# Designing a nanobody against a Chloroflexota histidine kinase region

The target is a signal transduction histidine kinase internal region domain-containing protein from Chloroflexota.

Target sequence: MFRYALAGSERGQVPLEEELSFVDDYLEIEHARFGERLQITRDIDPQALSVPVPSLILQPLVENAVRHSHGEDGRVALDIRVEVVDEGVRITVADQGPGMPPGYRIGDSPGHGLRNVDERLRKTYGRGLEVRVNEPRGTAVIIFISA

Starting nanobody, numbered sequentially along the chain: QVQLQESGGGLVQAGGSLRLSCAASGNIFRIILAGWYRQAPGKERELVASIFRSGSTNYADSVKGRFTISRDNAKNTVYLQMNSLKPEDTAVYYCAAIILYLLDPDDLDPSIEMYWGQGTQVTVSS

In silico complex, binder last:
Amino acid sequence: MFRYALAGSERGQVPLEEELSFVDDYLEIEHARFGERLQITRDIDPQALSVPVPSLILQPLVENAVRHSHGEDGRVALDIRVEVVDEGVRITVADQGPGMPPGYRIGDSPGHGLRNVDERLRKTYGRGLEVRVNEPRGTAVIIFISA
Amino acid sequence: QVQLQESGGGLVQAGGSLRLSCAASGNIFRIILAGWYRQAPGKERELVASIFRSGSTNYADSVKGRFTISRDNAKNTVYLQMNSLKPEDTAVYYCAAIILYLLDPDDLDPSIEMYWGQGTQVTVSS
């Protein structure tokens, strides 16, 4: 685990709303960097905003998506989805980039961001990141937060 | 590249007050979440107070009503006002912050990291 939490819980959690505001702060700079080439779509269930999540759990997914989703024309398209499901909250960060190579593993990512998120999720919730092919192209990385 | 510097610690009698400051320096775009931890001899480091960019605050039960965290975004500085101090408050106090910074300001290459100060001693005598 690379980071200490500063949240109100002793286990280092923040409301999802605050984690999303961290993402928004980061994307503000990326928007200045890429201009109209960066397109962000959000579909966020407001009932999930108060749900506690580990701090800096979503941010590495978003950073990874921006850094690895460049199309041939230099465009970056991200979709951030938050859904309330029967056993908790499902968070999806999906891109329209080149997609995952065959045999991809979490540990293959540049740096240690996704691997560290995967380890933190397994420790806290008993299940790690899910990585899937996005349709029609790209990658979807999924976090499940159980109640 | 980013550094946190605490100040304001010292020796004080029980019932007294101190104000800690934590100044962040370096290539900082924004302090996102900041807080104070403390560590007494032989004990684990514990969260004392935290403050989000929104201004939302949180406090450990042991300091609630006595300590106030605040921030000055223009100065990249976080404060901890400590009133009604008790000998049990004796510890090294550490500032910590989650900071959005630019790896390369010329390329606007952002990153978010957590940083720690070196600590400042607070001693409350009876």

All structures and binding outcomes here are computed predictions, with no measurements behind them.

1. The first variant makes Leu33→Asn, Phe52→Tyr, Leu100→Tyr and Ser111→Asp across the binder's three CDR loops. Leu33 contacts target Phe22, Phe52 covers target Val14, Glu18 and Phe22, Leu100 meets target Asp25, Tyr26 and Ile29, and Ser111 grazes target Glu63. Predicted affinity decreases sharply from the starting design, and no reliable binding pose emerges. Adding polar groups at largely nonpolar contacts may be responsible.

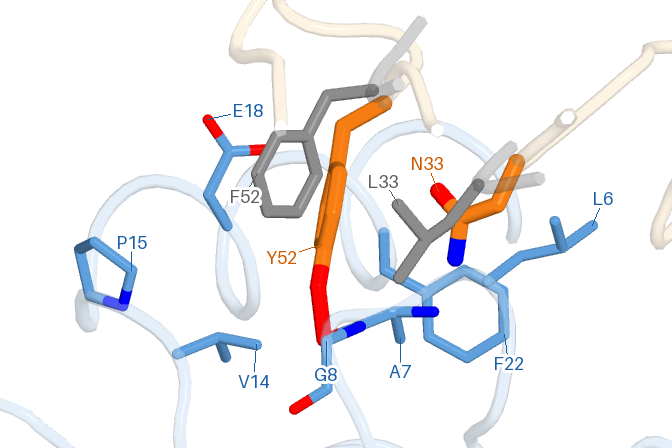
Phe52→Tyr and Leu33→Asn (old side chains gray, new orange) near target Val14, Glu18 and Phe22 (blue). Here and below, any dashes link polar atoms that lie close in one sampled model; the text goes by what most predictions agree on, which may be fewer bonds.

2. Leu33→Ile, Ile98→Val, Leu100→Met and Pro110→Phe come next. The first three positions contact target Phe22, Leu56 and the helix around Tyr26, respectively, while binder Pro110 rests against target Tyr26, Ile29 and Glu30. The variant underperforms in silico and cannot be placed with confidence. All four replacements are nonpolar, which suggests that shape matters as well as hydrophobicity.

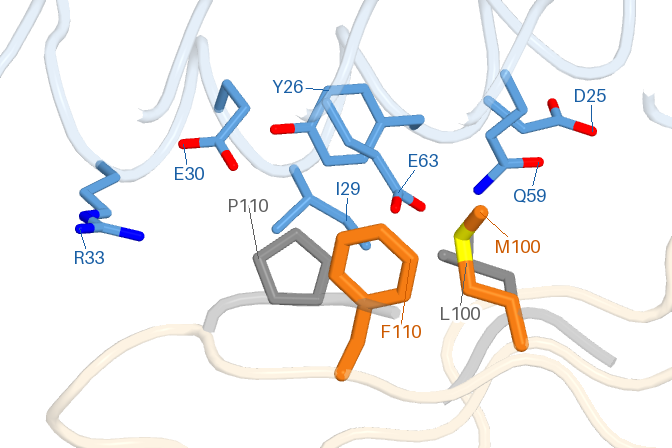
Pro110→Phe and Leu100→Met near target Asp25, Tyr26, Ile29 and Glu30.

3. In CDR2, Phe52→Trp enlarges the ring lying on target Val14, Glu18 and Phe22, and Asn58→Asp alters a residue with no stable target contact. The pair is computed to be unfavorable. Its pose is uncertain, though tryptophan may be too bulky here.

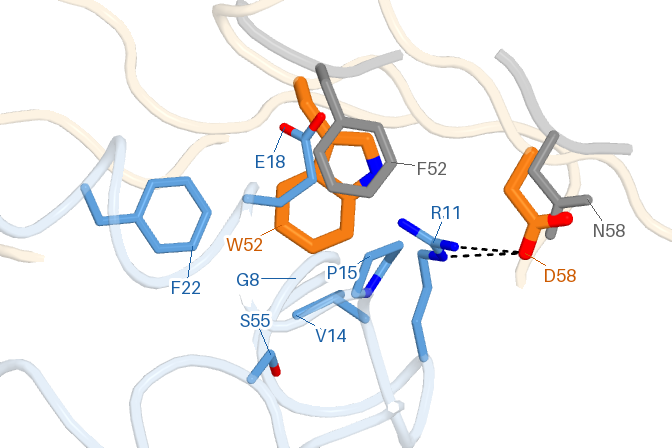
Phe52→Trp and Asn58→Asp with target Val14, Glu18 and Phe22.

4. Pro110→Trp alone replaces the CDR3 proline that sits against target Tyr26, Ile29 and Glu30 and hydrogen-bonds through its backbone to target Arg67. The result is a poorer predicted binder, without a dependable pose. Proline's compact ring probably fits the helix surface and constrains the loop in ways a large aromatic cannot, consistent with variant 2.

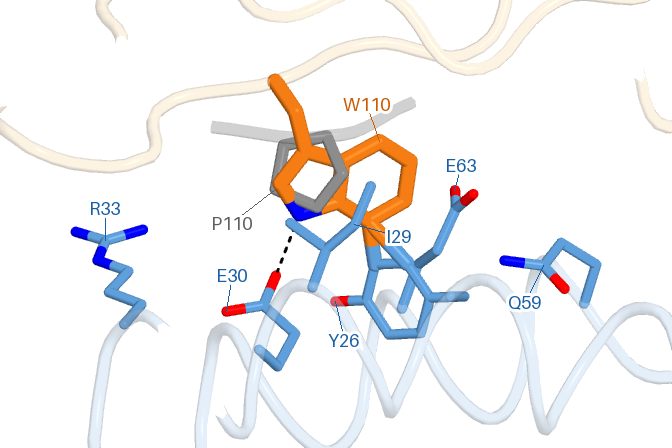
Pro110→Trp beside target Tyr26, Ile29, Glu30 and Arg33.

5. Arg53→Leu is paired with Leu108→Ile. Binder Arg53 forms a salt bridge with target Asp25, and Leu108 leans on target Arg33. Predicted affinity decreases, and the binding geometry is unresolved. Either the missing positive charge or the altered branching at 108 could be the cause.

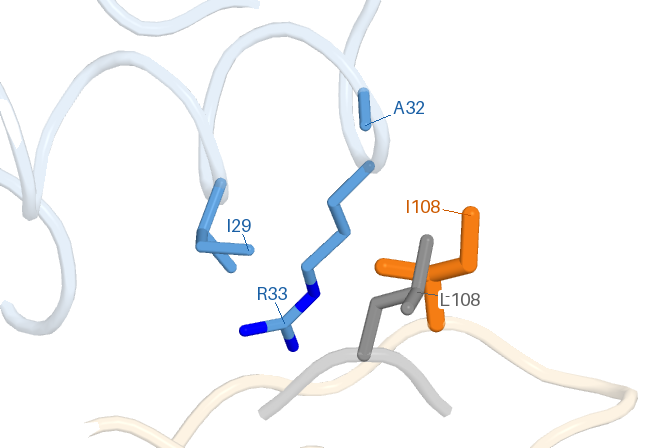
Leu108→Ile near target Ile29, Ala32 and Arg33.

6. Phe52→Arg puts a positive charge in place of the CDR2 ring touching target Val14, Glu18 and Phe22. This variant outperforms the starting design in silico and becomes the running best. Arg52 lies along target Glu18 and forms a salt bridge with it, so charge complementarity is the likely benefit. The pose shifts: binder Ile32 gains target Asp25, Ile112 trades target Leu56 for Tyr26, and Leu102 loosens from target Ile29.

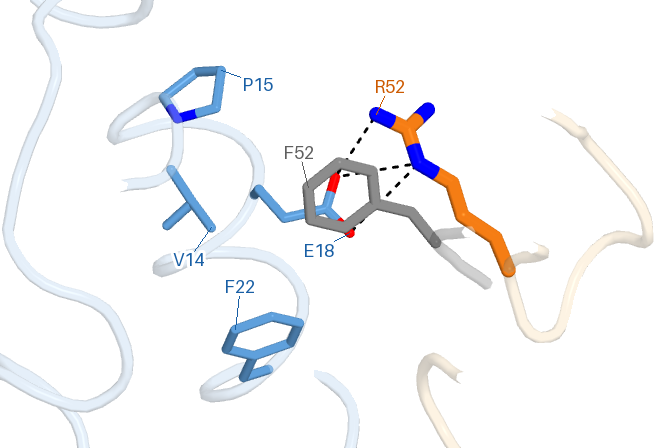
Phe52→Arg with target Val14, Pro15, Glu18 and Phe22.

7. This variant combines Arg52→Phe, Arg53→Ser, Asp109→Glu and Met114→Glu. The two arginines pair with target Glu18 and Asp25, Asp109 pairs with target Arg33 and Arg67, and Met114 touches target Arg11. Predicted affinity is essentially unchanged, so the running best stays. Those salt bridges disappear in a shifted pose, but Phe52 regains its nonpolar contacts and Glu114 hydrogen-bonds to the backbone of target Ala5 and Leu6. Gains and losses may cancel.

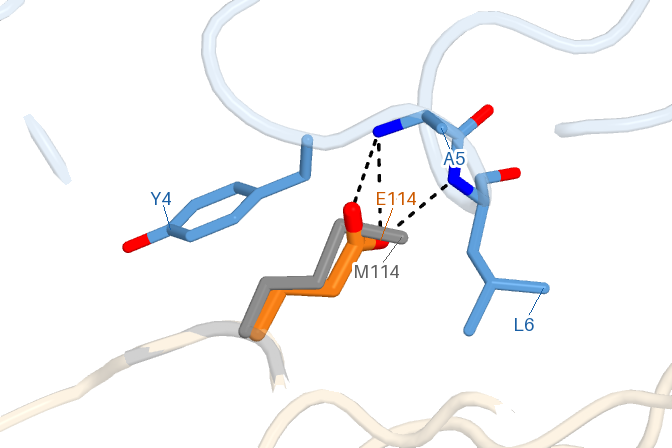
Met114→Glu near target Tyr4, Ala5 and Leu6, with the old binder laid onto the new pose.

8. Ile32→His changes a CDR1 residue contacting target Phe22 and Asp25, while Asp107→Trp changes a CDR3 residue holding target Arg33 by a salt bridge and a backbone hydrogen bond. Together they are computed to be strongly unfavorable. The binder shifts, with His32 keeping both neighbors and adding a hydrogen bond to target Asp25. Trp107 keeps only the backbone bond. The lost charge pair or a more polar residue against target Phe22 could explain the drop.

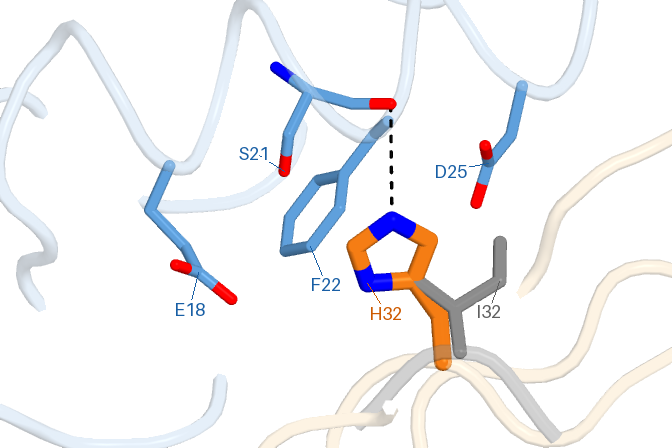
Ile32→His beside target Glu18, Ser21, Phe22 and Asp25.

9. Ile32→Leu and Met114→Ile alter the residue on target Phe22 and Asp25 and the one on target Arg11, respectively. Predicted affinity increases, and both substitutions join the running best. In an adjusted pose, Leu32 retains the same partners, while Ile114 settles against target Leu6 and Leu56. These leucines plausibly suit a branched hydrocarbon, although neither substitution is tested alone.

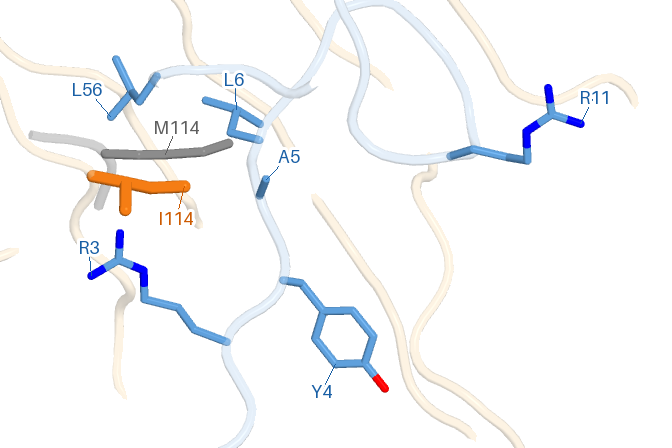
Met114→Ile among target Leu6, Arg11 and Leu56.

10. The substitutions are Ala34→Val, Arg52→Ala, Ala96→Met and Leu108→Ile. Neither original alanine contacts the target consistently, whereas Arg52 pairs with target Glu18 and Leu108 lies against target Arg33. The variant underperforms the running best in silico. The pose moves, Ala52 scarcely reaches target Glu18, and Ile108 keeps only its backbone hydrogen bond to target Arg33. These losses probably contribute, though changes away from the interface may also matter.

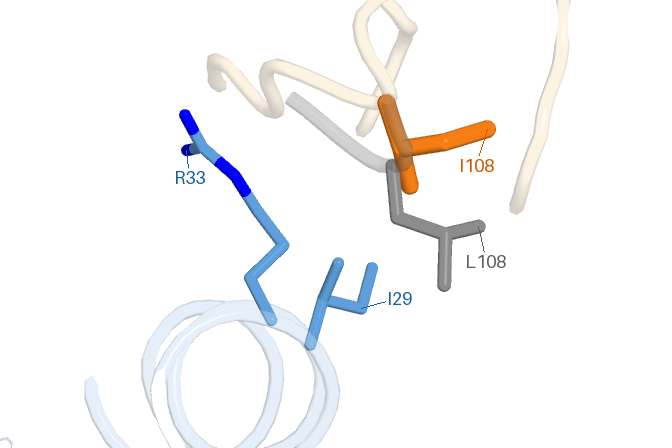
Leu108→Ile next to target Ile29 and Arg33.

11. Phe29→Leu and Leu33→Phe in CDR1 accompany Asp109→Glu and Ser111→Asn in CDR3. Phe29 and Leu33 contact target Ile29 and Phe22, respectively, Asp109 bridges target Arg33 and Arg67, and Ser111 hydrogen-bonds to target Glu63. This is a poorer predicted binder. Leu29 keeps its partner, but Phe33 turns to target Leu6, Ala7 and Gly8, and both salt bridges and the hydrogen bond vanish. These polar contacts seem sensitive to side-chain length.

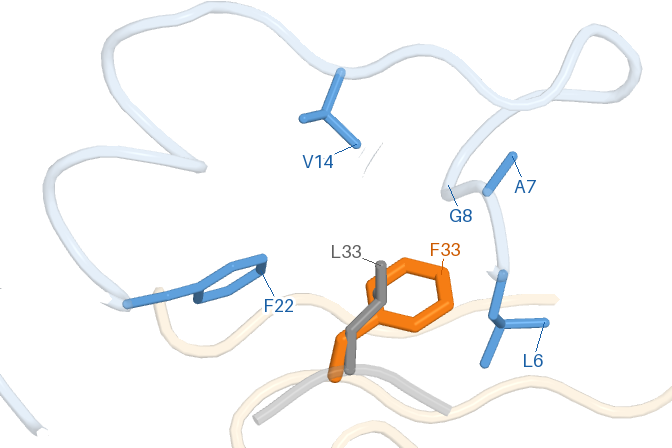
Leu33→Phe with target Leu6, Ala7, Gly8 and Phe22.

12. Arg30→His, Ser50→Ala, Leu102→Ala and Leu108→Val are made together. Arg30 pairs with target Asp25 and Glu28, Ser50 has no lasting contact, Leu102 brushes target Ile29, and Leu108 engages target Arg33. Predicted affinity decreases steeply, leaving no trustworthy pose. One plausible cause is that histidine, shorter and mostly neutral, cannot replace arginine's two salt bridges.

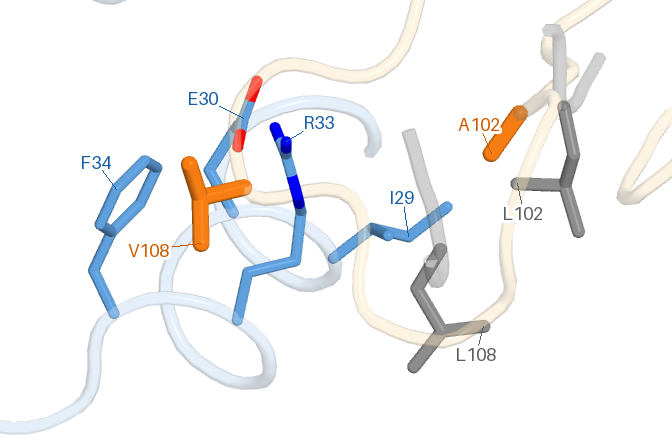
Leu108→Val and Leu102→Ala near target Ile29 and Arg33, with the variant laid onto the earlier pose.

13. This variant carries Phe29→Tyr, Arg53→Lys, Asn58→Asp and Leu103→Ile. Phe29 rests on target Ile29, Arg53 pairs with target Asp25, Asn58 has no regular partner, and Leu103 skims target Arg67. The set is computed to be favorable, and all four enter the running best. Tyr29 preserves the ring contact, Lys53 preserves the salt bridge, and the other two remain peripheral. The contacts do not explain the gain.

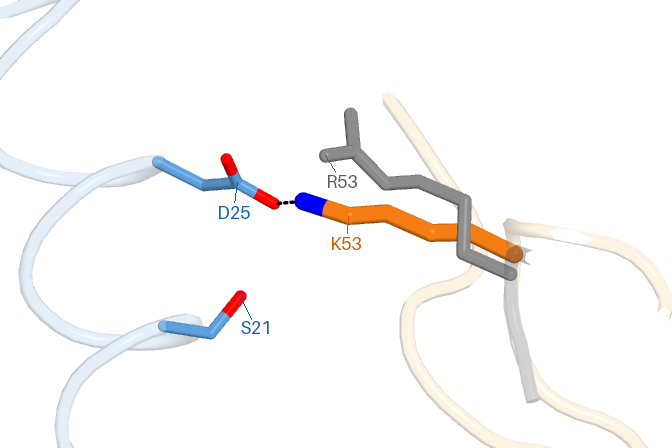
Arg53→Lys beside target Ser21 and Asp25.

14. In CDR3, Ile98→Trp enlarges a residue touching target Phe22 and Leu56, and Glu113→Gln neutralizes one just reaching target Leu56. In silico, the variant underperforms. Trp98 keeps both partners and adds a hydrogen bond to target Ser55, while binder Trp116 gains target Leu6. These added contacts do not account for the decline, although the larger ring may introduce strain.

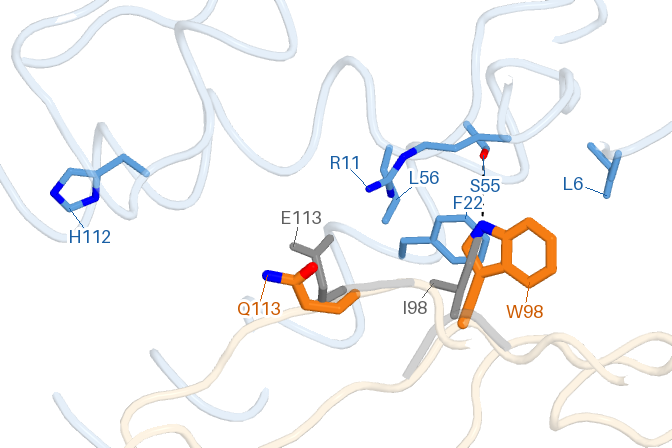
Ile98→Trp and Glu113→Gln near target Phe22, Ser55 and Leu56.

15. Next are Leu32→Asp, Lys53→Arg, Ile103→Asn and Asp109→Asn. Leu32 contacts target Phe22 and Asp25, Lys53 pairs with that aspartate, Ile103 grazes target Arg67, and Asp109 bridges target Arg33 and Arg67. The variant is a far poorer predicted binder with no well-defined pose. Asp32 would bring like charge toward target Asp25, and neutral Asn109 cannot form salt bridges, so electrostatics may suffer at both sites.

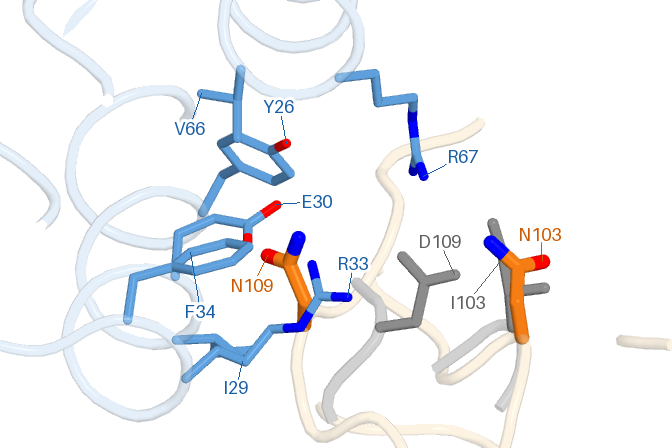
Asp109→Asn and Ile103→Asn near target Glu30, Arg33 and Arg67, with the variant laid onto the earlier pose.

16. Leu33→Ile and Ile98→Tyr change two residues that share target Phe22, with Ile98 also touching target Leu56. Predicted affinity decreases greatly. Tyr98 leaves target Phe22 and hydrogen-bonds to the backbone of target Ala5, while Ile33 adds target Leu6 and Leu56. The displaced binder loses Arg30's salt bridge to target Glu28 and Leu108's backbone bond to target Arg33. As in variant 14, an aromatic at 98 may fit poorly, though neither variant isolates it.

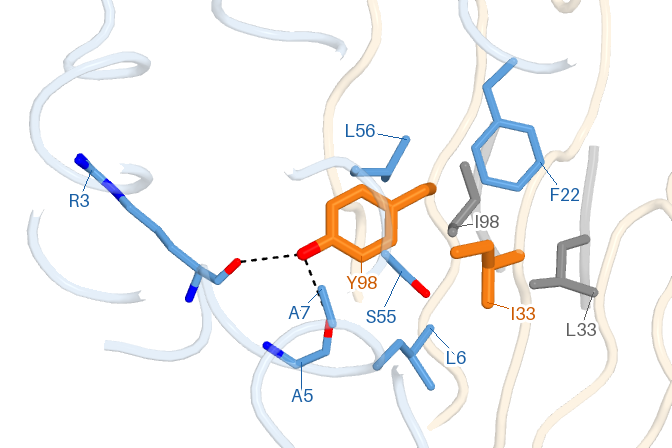
Ile98→Tyr and Leu33→Ile among target Ala5, Leu6, Phe22 and Leu56.

17. Ile112→Asn alone changes a CDR3 side chain nestled among target Phe22, Tyr26, Leu56 and Gln59. The substitution is computed to be unfavorable. Asn112 hydrogen-bonds to target Gln59 and the backbone of target Phe22, but gives up packing against both rings and the leucine. The new bonds apparently cannot repay the lost hydrophobic contact.

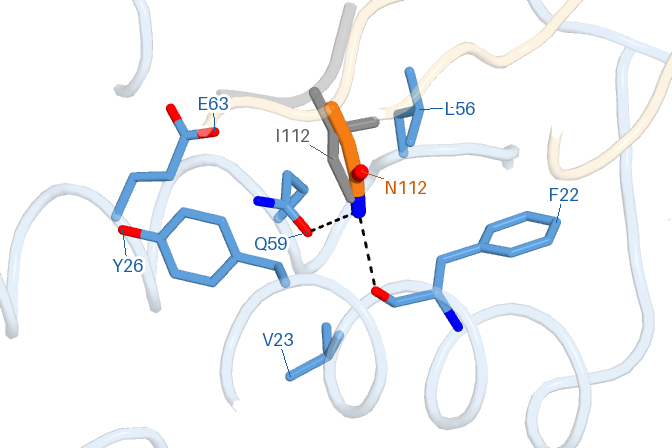
Ile112→Asn with target Phe22, Tyr26, Leu56 and Gln59.

18. Leu102→Gly removes a side chain that lightly touches target Ile29, and Ile112→Arg replaces the one surrounded by target Phe22, Tyr26, Leu56 and Gln59. The variant underperforms severely in silico, and no convincing pose is found. Burying a charge in this mostly nonpolar site is probably costly, and glycine may also loosen CDR3.

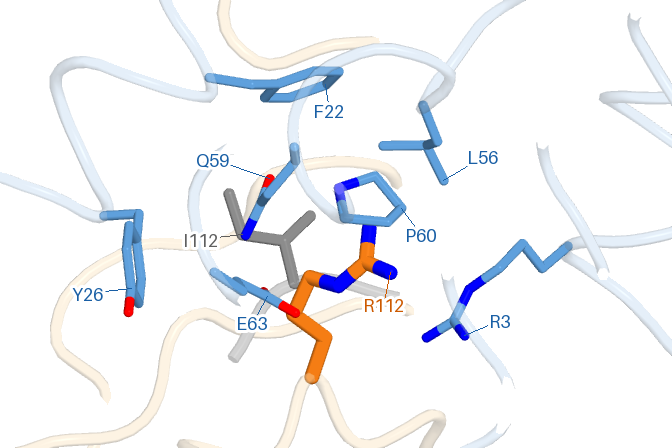
Ile112→Arg near target Phe22, Tyr26, Leu56 and Glu63.

The best design overall is variant 13, a far better predicted binder than the start, with a confidently modelled interface. It carries Phe29→Tyr, Ile32→Leu, Phe52→Arg, Arg53→Lys, Asn58→Asp, Leu103→Ile and Met114→Ile.

Final sequence: QVQLQESGGGLVQAGGSLRLSCAASGNIYRILLAGWYRQAPGKERELVASIRKSGSTDYADSVKGRFTISRDNAKNTVYLQMNSLKPEDTAVYYCAAIILYLIDPDDLDPSIEIYWGQGTQVTVSS

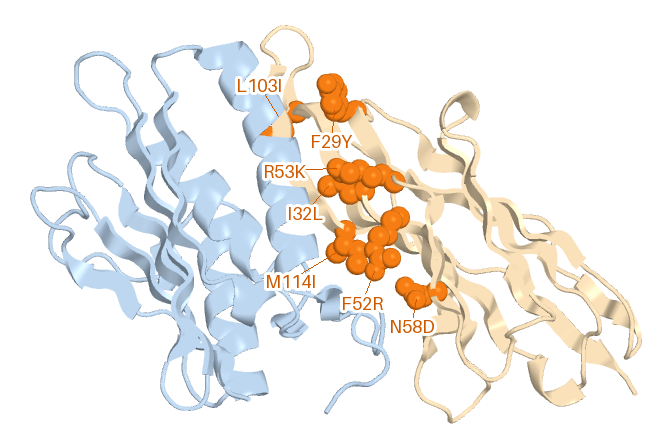
The final complex, with the target pale blue, the binder pale orange and side chains that differ from the start as orange spheres.

Against this target, the predictions favor a nonpolar core flanked by matched charges. Medium-sized aliphatic residues at binder positions 32, 33, 98, 112 and 114 cover the patch formed by target Phe22, Tyr26 and Leu56. Binder Leu100, Pro110 and an aromatic at 29 extend that cover over target Ile29.

On one flank, the predictions favor positive side chains at binder positions 30, 52 and 53, facing target Glu18, Asp25 and Glu28. Arg52 is the only gain traced to a single substitution. On the other flank, binder Asp107, Leu108 and Asp109 gather around target Arg33, with Asp109 also reaching target Arg67 and Ser111 bonding to target Glu63.

The predictions disfavor tryptophan at binder position 110 and a polar residue at 112. Less directly, the combined variants argue against large rings at 98, polar residues at 32 or 33, and giving up salt bridges without compensating contacts.